A glutamine on one helix of a bacterial hydrogenase maturation protease is the focus of this binding site, with aromatic, aliphatic and charged side chains of the starting minibinder gathered around it.

Target sequence: MRVIVAGVGYRNLRDHSVGVAVVDRLEARAWPADVVVEDLSYNPIAVVQRLEDEPAARRFERAVVVAAVERGRGPGTVTAYCWDGVLPGDDEIQRAVTEAVTGVIALDNTLIVTRHFGALPDEVIVVEVEPAVHEFGETFSDAVAAVFDSVCELVAGLATAAGAAAQLPRAPLGGPVSAGLRVR

Starting binder, 92 residues: MNQEKIQVLEFYLEKYPNIDKNVVKYVREFIAYVKEVLAKSGKPDDEVVFSKEVLKELEKYKKKIKKHIEKNKDDKENSFAYKIIAEVIDHF

The two are predicted to dock like this:
């Protein structure tokens, strides 16, 4: 099974570097030949091209994408889900495309653009880390630092487990809705 | 990045085959002109700076494209593609 482990984020942006930091950590390991670990923290249109550079017979079958994303879950919260692949409305797709052509890098615009252009595999596993801080710097907040090693192991497990997507909730982009306001 | 912007334009022309023929024509001419400028520069795409003369020529194409998009404002089938095209050409 051909799998890409993708980190999305910015270097030197504290908690928002977590996706890149996971890739840096995991690149140092030995992987099965079918597992690729890459930093995709660049223009989402160029990410489309990178994914399409794989020959049709060797296209990735799973993407495991890790990033820091503000979702209001409390700092250091780790959320893993299988994205249902349902694109947002036209206004959100247009915004993601505009961000991509102006050089904005984010988990959401990367996923929206790559899905919109038809470059993503059917299995897209998303590992979101809730950040505590958004500022320049080389270090994580305490909340993100406390979970960093377990995030690396979670991502590594999801990259190698044959049934990884089946073990996760299927959800729209952003993951399962938190309890509190929703009953069933 | 000029190449990524070109790719977006080309994608929408391909995915919306019923776009007005004049919009398609002038978008293709715009793309061809940009590709010619990039090829003659000899620089990596992210290092190219368009001269005043190039920017002036780009504006001529942008005006033609937008004029024909406006003529097709009632074309609901292609409205999303026109919106994207009009926005992306302004980022060159």
């Amino acid at each position: 099974m051909r799998v890409i482990v993708a980190g999305v984020g910015y270097r030197n942006l504290r908690d928002h570097s977590v996706g890149v930091a996971v890739v840096d950590r995991l690149e140092a390991r030995a992987w099965p030949a079918d597992v690729v670990v890459e930093d995709l923290s660049y223009n989402p249109i160029a990410v489309v091209q990178r994914l399409e550079d794989e020959p049709a017979a060797r296209r990735f079958e799973r993407a495991v994408v890790v990033a820091a994303v503000e979702r209001g879950r409390g700092p250091g919260t780790v959320t893993a889900y299988c994205w249902d692949g349902v694109l947002p409305g036209d206004d959100e797709i247009q915004r993601a495309v505009t961000e991509a052509v102006t050089g904005v890098i984010a988990l959401d615009n990367t996923l929206i653009v790559t899905r919109h252009f038809g470059a993503l595999p059917d299995e897209v596993i998303v590992v979101e880390v809730e950040p505590a801080v958004h500022e320049f710097g080389e270090t994580f907040s305490d909340a993100v630092a406390a979970v960093f090693d377990s995030v690396c192991e979670l991502v590594a497990g999801l990259a190698t487990a044959a049934g990884a997507a089946a073990q996760l909730p299927r959800a729209p982009l952003g993951g399962p809705v938190s309890a509190g306001l929703r009953v069933r | 990045m000029n190449q990524e912007k070109i790719q977006v334009l080309e994608f929408y022309l391909e995915k919306y085959p019923n776009i007005d023929k004049n919009v398609v024509k002038y978008v293709r001419e715009f793309i061809a002109y940009v590709k010619e400028v990039l090829a003659k520069s000899g620089k990596p795409d992210d290092e190219v700076v368009f001269s005043k003369e190039v920017l002036k020529e780009l504006e001529k194409y942008k005006k033609k494209i937008k004029k024909h998009i406006e003529k097709n404002k009632d074309d609901k089938e292609n409205s999303f593609a026109y919106k994207i095209i009009a926005e992306v050409i302004d980022h060159f």

That glutamine, target Q94, faces binder helix 4, while binder helix 1 lies across target I45, V101, H116 and F117. All structures and changes in binding described here are computed, not measured. Each round is compared with the baseline, the best design up to that point.

## Round 1: F80R

With F80R, the binder is predicted to bind far more weakly. F80, on helix 4, rests against target D90, I93 and Q94, whereas the variant has no reliable placement. Arginine probably suits the nonpolar surface of I93 poorly, despite the acidic D90 nearby.

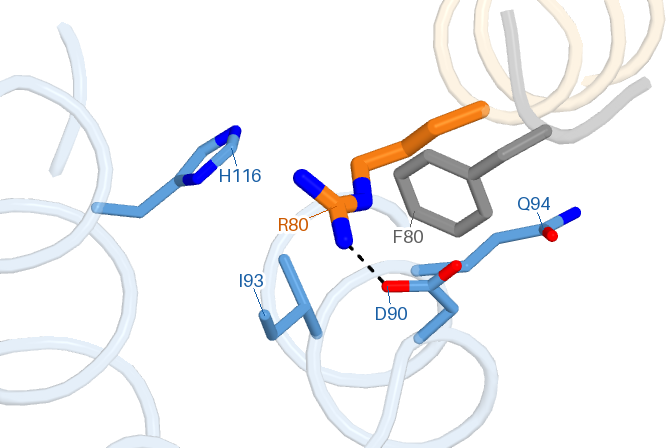
F80R is shown with the old side chain in gray, the new one in orange and target D90, I93, Q94 and H116 in blue. Throughout, dashed lines are the polar contacts of just the one model drawn; the text counts only contacts that most of the models share.

## Round 2: E4W

E4W comes out behind in the prediction. The helix 1 glutamate lies against target N43 and I45, but with tryptophan the binder's position becomes uncertain. The large ring may be hard to accommodate.

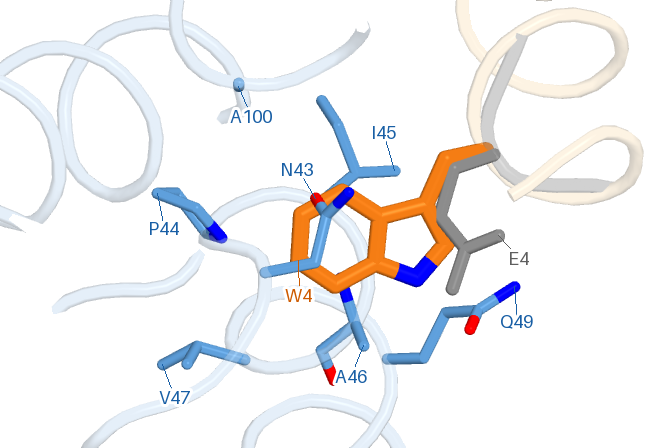
E4W is overlaid on the earlier design's pose near target N43, I45 and A46.

## Round 3: E4S and K83I

Together, E4S and K83I weaken the modelled interaction. In the baseline, E4 touches target N43 and I45, and K83 on helix 4 forms a salt bridge with target D91 and a hydrogen bond to Q94. Isoleucine can supply neither bond, but with paired replacements and no dependable structure, the loss cannot be assigned to either.

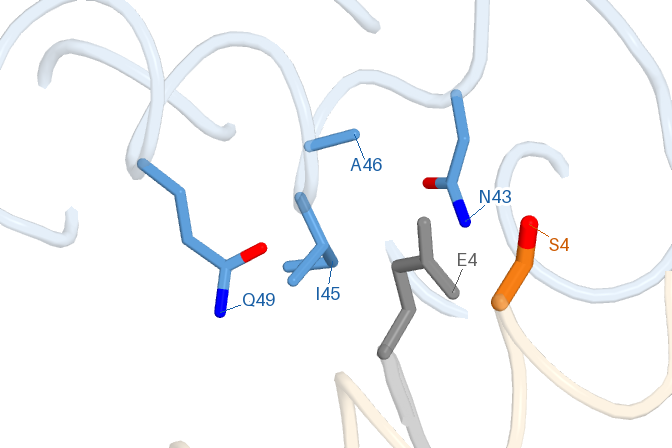
E4S appears beside target N43, I45, A46 and Q49.

## Round 4: F80Q

F80Q is predicted to be damaging. It removes the ring that meets target D90, I93 and Q94, and no clear binding arrangement emerges. As with arginine, a polar side chain seems a poor substitute for a hydrophobic one here.

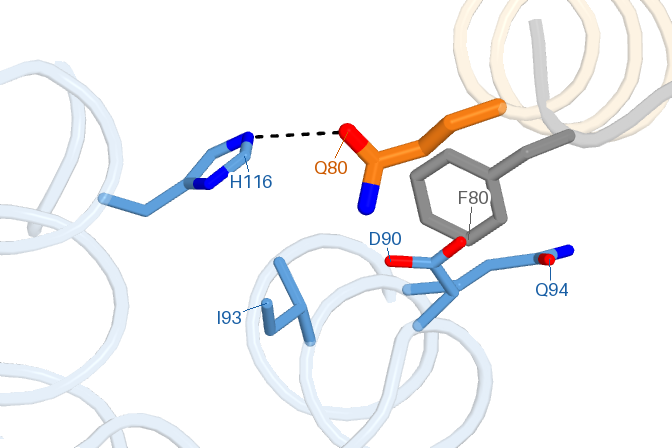
F80Q is drawn with target D90, I93 and Q94.

## Round 5: E87A

The modelled interaction gets weaker with E87A. On helix 4, E87 hydrogen-bonds to target Q94 and T98, which a methyl group cannot do. Losing those bonds is the likely cost, although the variant's own contacts are unresolved.

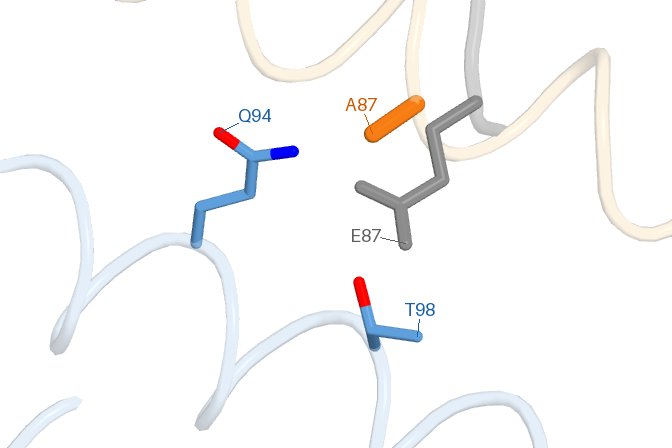
E87A is shown with target Q94 and T98.

## Round 6: E4L

The E4L variant is predicted to bind more weakly. Glutamate contacts target N43 and I45, while the leucine variant cannot be placed with confidence. Simply adding hydrophobic character beside I45 appears insufficient.

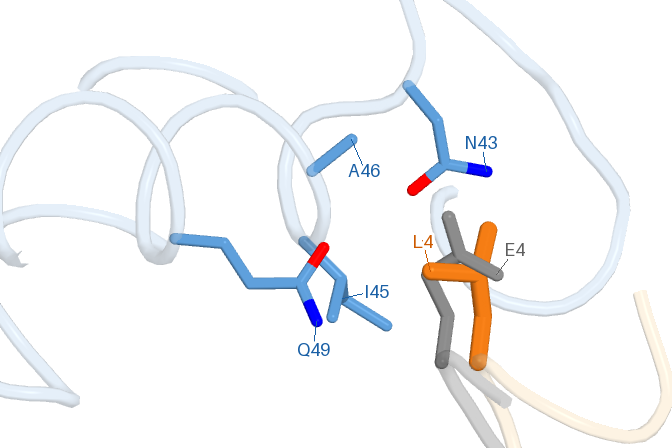
E4L appears near target N43, I45, A46 and Q49.

## Round 7: L58F

L58F falls behind the baseline in the prediction. L58, on helix 3, has no persistent contact with the target, and the variant's docking is uncertain. The contacts do not explain this result, though a larger residue might disturb the binder's fold.

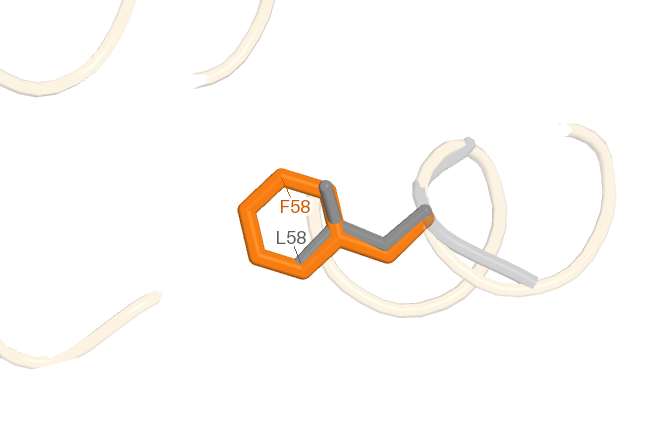
L58F is overlaid on the earlier design's pose, with no target residue close enough to draw.

## Round 8: M1N

M1N weakens predicted binding. M1, in the binder's terminal loop, only grazes target N43 and V101, and the variant yields no trustworthy complex. Such marginal contacts offer little explanation.

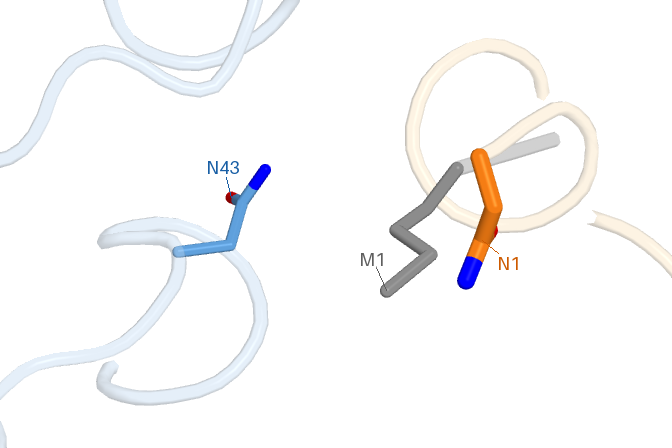
M1N is drawn beside target N43.

## Round 9: F11P

F11P is predicted to be damaging. F11 leans against target F117, whereas the proline variant has no well-defined position. Proline removes the ring and lacks a backbone amide hydrogen, so it may also distort helix 1.

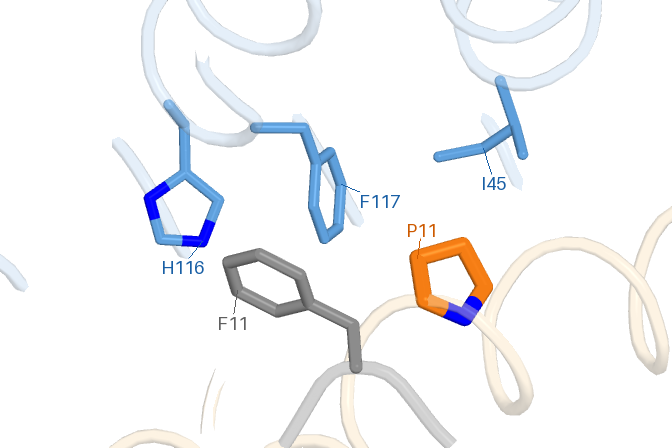
F11P is shown with target I45, H116 and F117.

## Round 10: Y12Q

With Y12Q, the modelled interaction gets weaker. Y12 on helix 1 both touches target H116 and hydrogen-bonds to it. The variant's contacts are uncertain, but glutamine probably lacks the reach and flat surface to do both jobs.

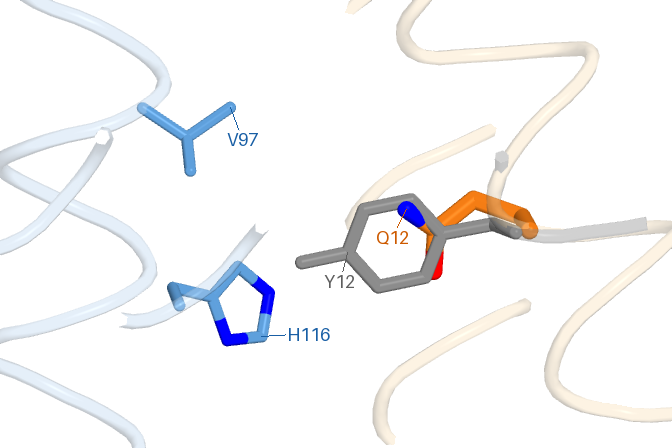
Y12Q is overlaid on the earlier design's pose near target V97 and H116.

## Round 11: I84L

I84L comes out behind in the prediction, so the starting design remains the baseline. I84 on helix 4 sits against target Q94, and leucine leaves the binding arrangement in doubt. Since the two residues are isomers, side-chain shape is the likely issue.

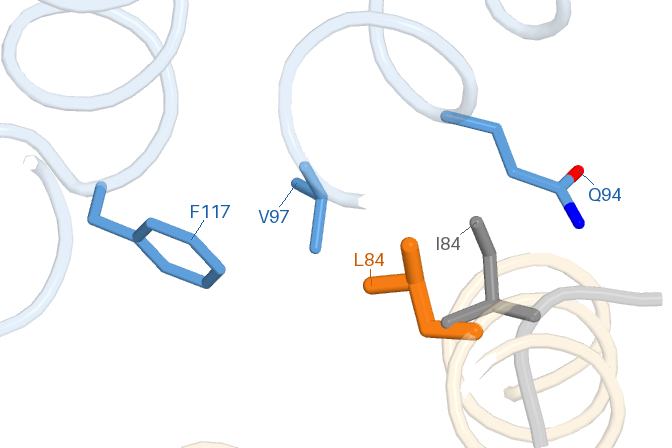
I84L appears with target Q94, V97 and F117.

## Round 12: F11K

The F11K variant is predicted to bind far more tightly and becomes the baseline. Lysine keeps the contact that phenylalanine makes with target F117 and adds a salt bridge to target E52. Binder K15 also comes to rest against target H116. Lysine seems to suit this mixed surface, offering a hydrocarbon stem to the ring and a positive tip to the acid.

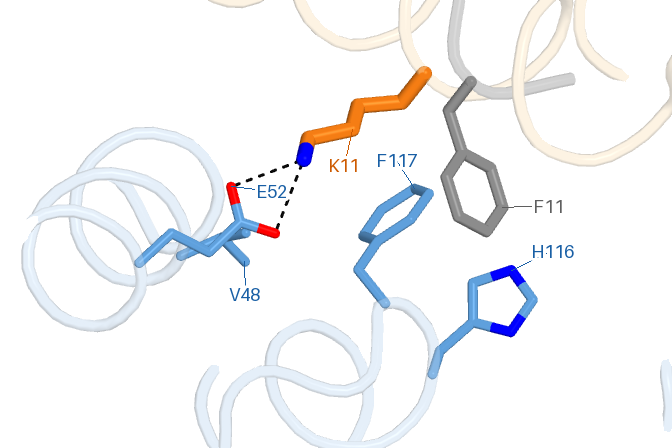
F11K is shown among target V48, E52, H116 and F117.

## Round 13: K11Y

K11Y makes the modelled interaction much weaker, so K11 stays. Tyrosine still touches target F117 and hydrogen-bonds to its backbone, but the E52 salt bridge disappears. Binder Q7 trades its contact with target I45 for a hydrogen bond to Q49, and binder K15 leaves target H116. The new bonds apparently cannot offset these losses, which supports a role for positive charge at position 11.

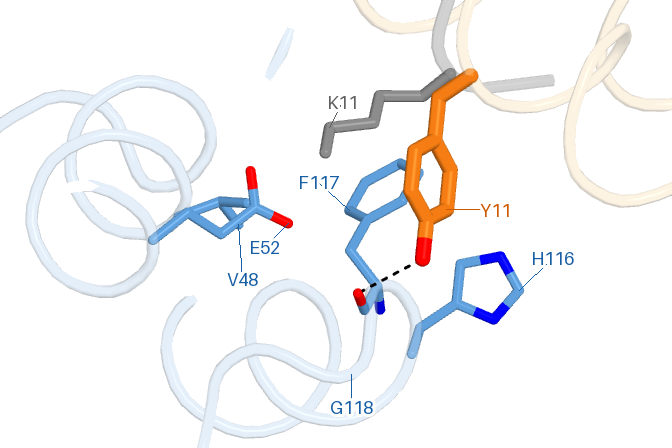
K11Y is drawn with target E52, H116 and F117.

## Round 14: E4Y

E4Y is predicted to be tolerated, with about the same binding, and is not carried forward. Tyrosine retains the contacts with target N43 and I45 and also reaches A46, without evident benefit. Glutamate is thus not essential on this baseline. The earlier replacements here lack K11, so their poorer outcomes could reflect the background as well as the side chain.

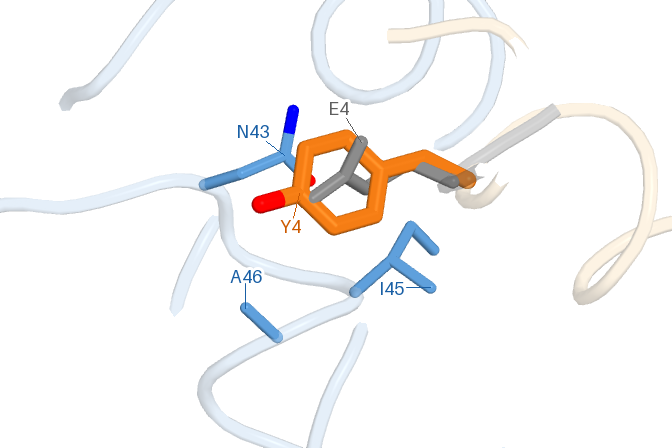
E4Y appears beside target N43, I45 and A46.

## Round 15: I84V

I84V leaves predicted binding essentially unchanged, and the baseline keeps I84. Valine meets target Q94 just as isoleucine does. Both branch at the beta carbon, unlike leucine, which may matter here, although the leucine comparison comes from a different baseline.

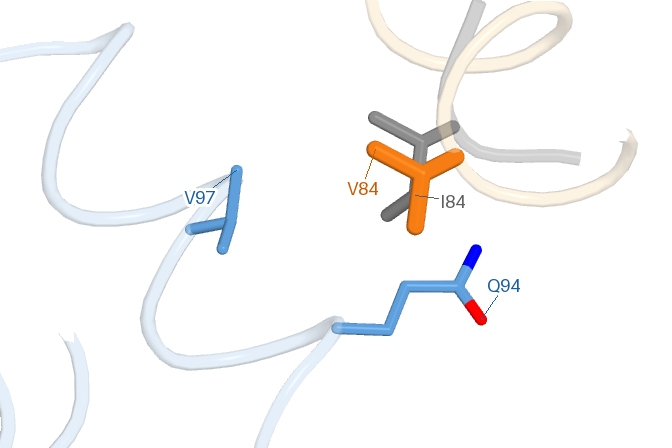
I84V is shown with target Q94 and V97.

## Round 16: K83R

K83R comes out ahead in the prediction and joins the baseline. Arginine preserves the salt bridge with target D91 and the hydrogen bond to Q94, though lysine's close packing against Q94 is lost. Its broad guanidinium group may serve both partners with better geometry, but no added contact accounts for the gain.

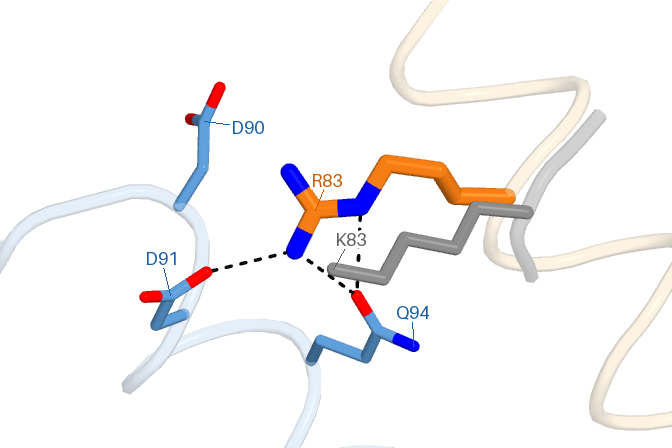
K83R is drawn beside target D90, D91 and Q94.

## Round 17: Q7I

The modelled interaction gets stronger with Q7I, which is carried forward. In the baseline, Q7 on helix 1 touches only target I45, whereas isoleucine lies against both I45 and Q49. A branched nonpolar side chain plausibly covers this patch more fully.

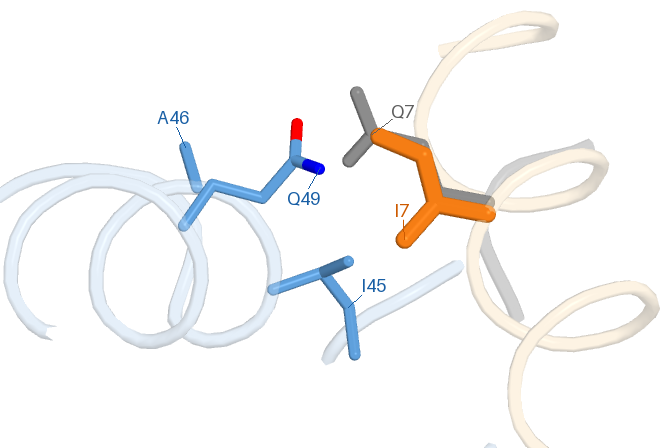
Q7I appears with target I45, A46 and Q49.

## Round 18: F80L and I84V

The combination of F80L and I84V is predicted to be advantageous, and both are kept. L80 retains the contacts with target D90, I93 and Q94, and V84 the contact with Q94. The neutral result for I84V in round 15 hints at a contribution from leucine, but F80L is never tested alone, so the gain belongs to the pair. The contacts do not explain it, though smaller hydrophobic residues may let helix 4 settle better.

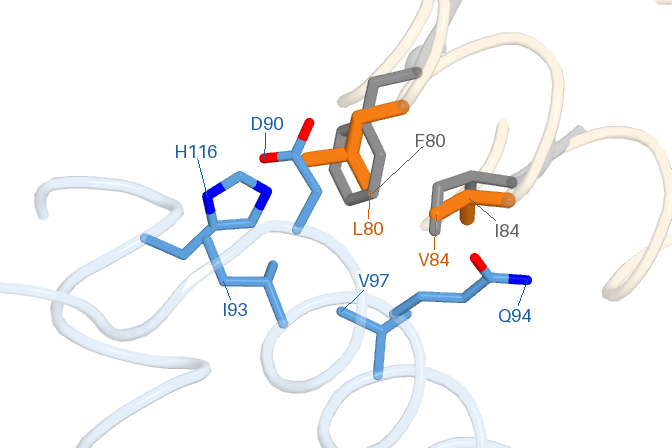
F80L and I84V are shown with target D90, I93, Q94 and V97.

## The resulting design

The best design overall carries Q7I, F11K, F80L, K83R and I84V. It is predicted to bind far more tightly than the start, and its interface is modelled with confidence.

Final sequence: MNQEKIIVLEKYLEKYPNIDKNVVKYVREFIAYVKEVLAKSGKPDDEVVFSKEVLKELEKYKKKIKKHIEKNKDDKENSLAYRVIAEVIDHF

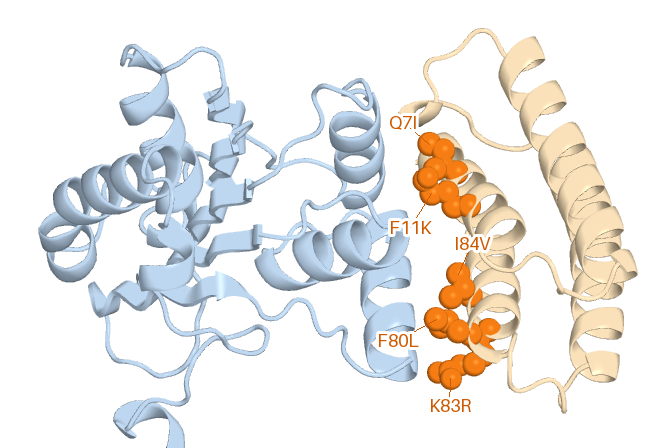
The whole final complex shows the target in pale blue and the binder in pale orange, with side chains that differ from the start as orange spheres.

## What this target wants from a binder

On binder helix 1, the predictions most clearly favor lysine at position 11, pairing with target E52 while lying against F117. They also favor isoleucine at 7, against target I45 and Q49, and tyrosine at 12, hydrogen-bonded to target H116. In the final model, binder V8 covers target I45, V97 and V101, and binder K15 bonds to the target H116 backbone, though neither position is varied.

On helix 4, the predictions favor surrounding target Q94 with hydrophobic residues at 80 and 84, best as leucine and valine together, and polar partners at 83 and 87. Arginine at 83 links target D91 and Q94, while glutamate at 87 links target Q94 and T98.

The predictions argue against arginine or glutamine at 80, proline or an aromatic residue in place of K11, and removing the side-chain bonds of Y12 or E87. I84L, L58F and M1N are also unfavorable in the starting design, and no replacement tried at position 4 improves predicted binding.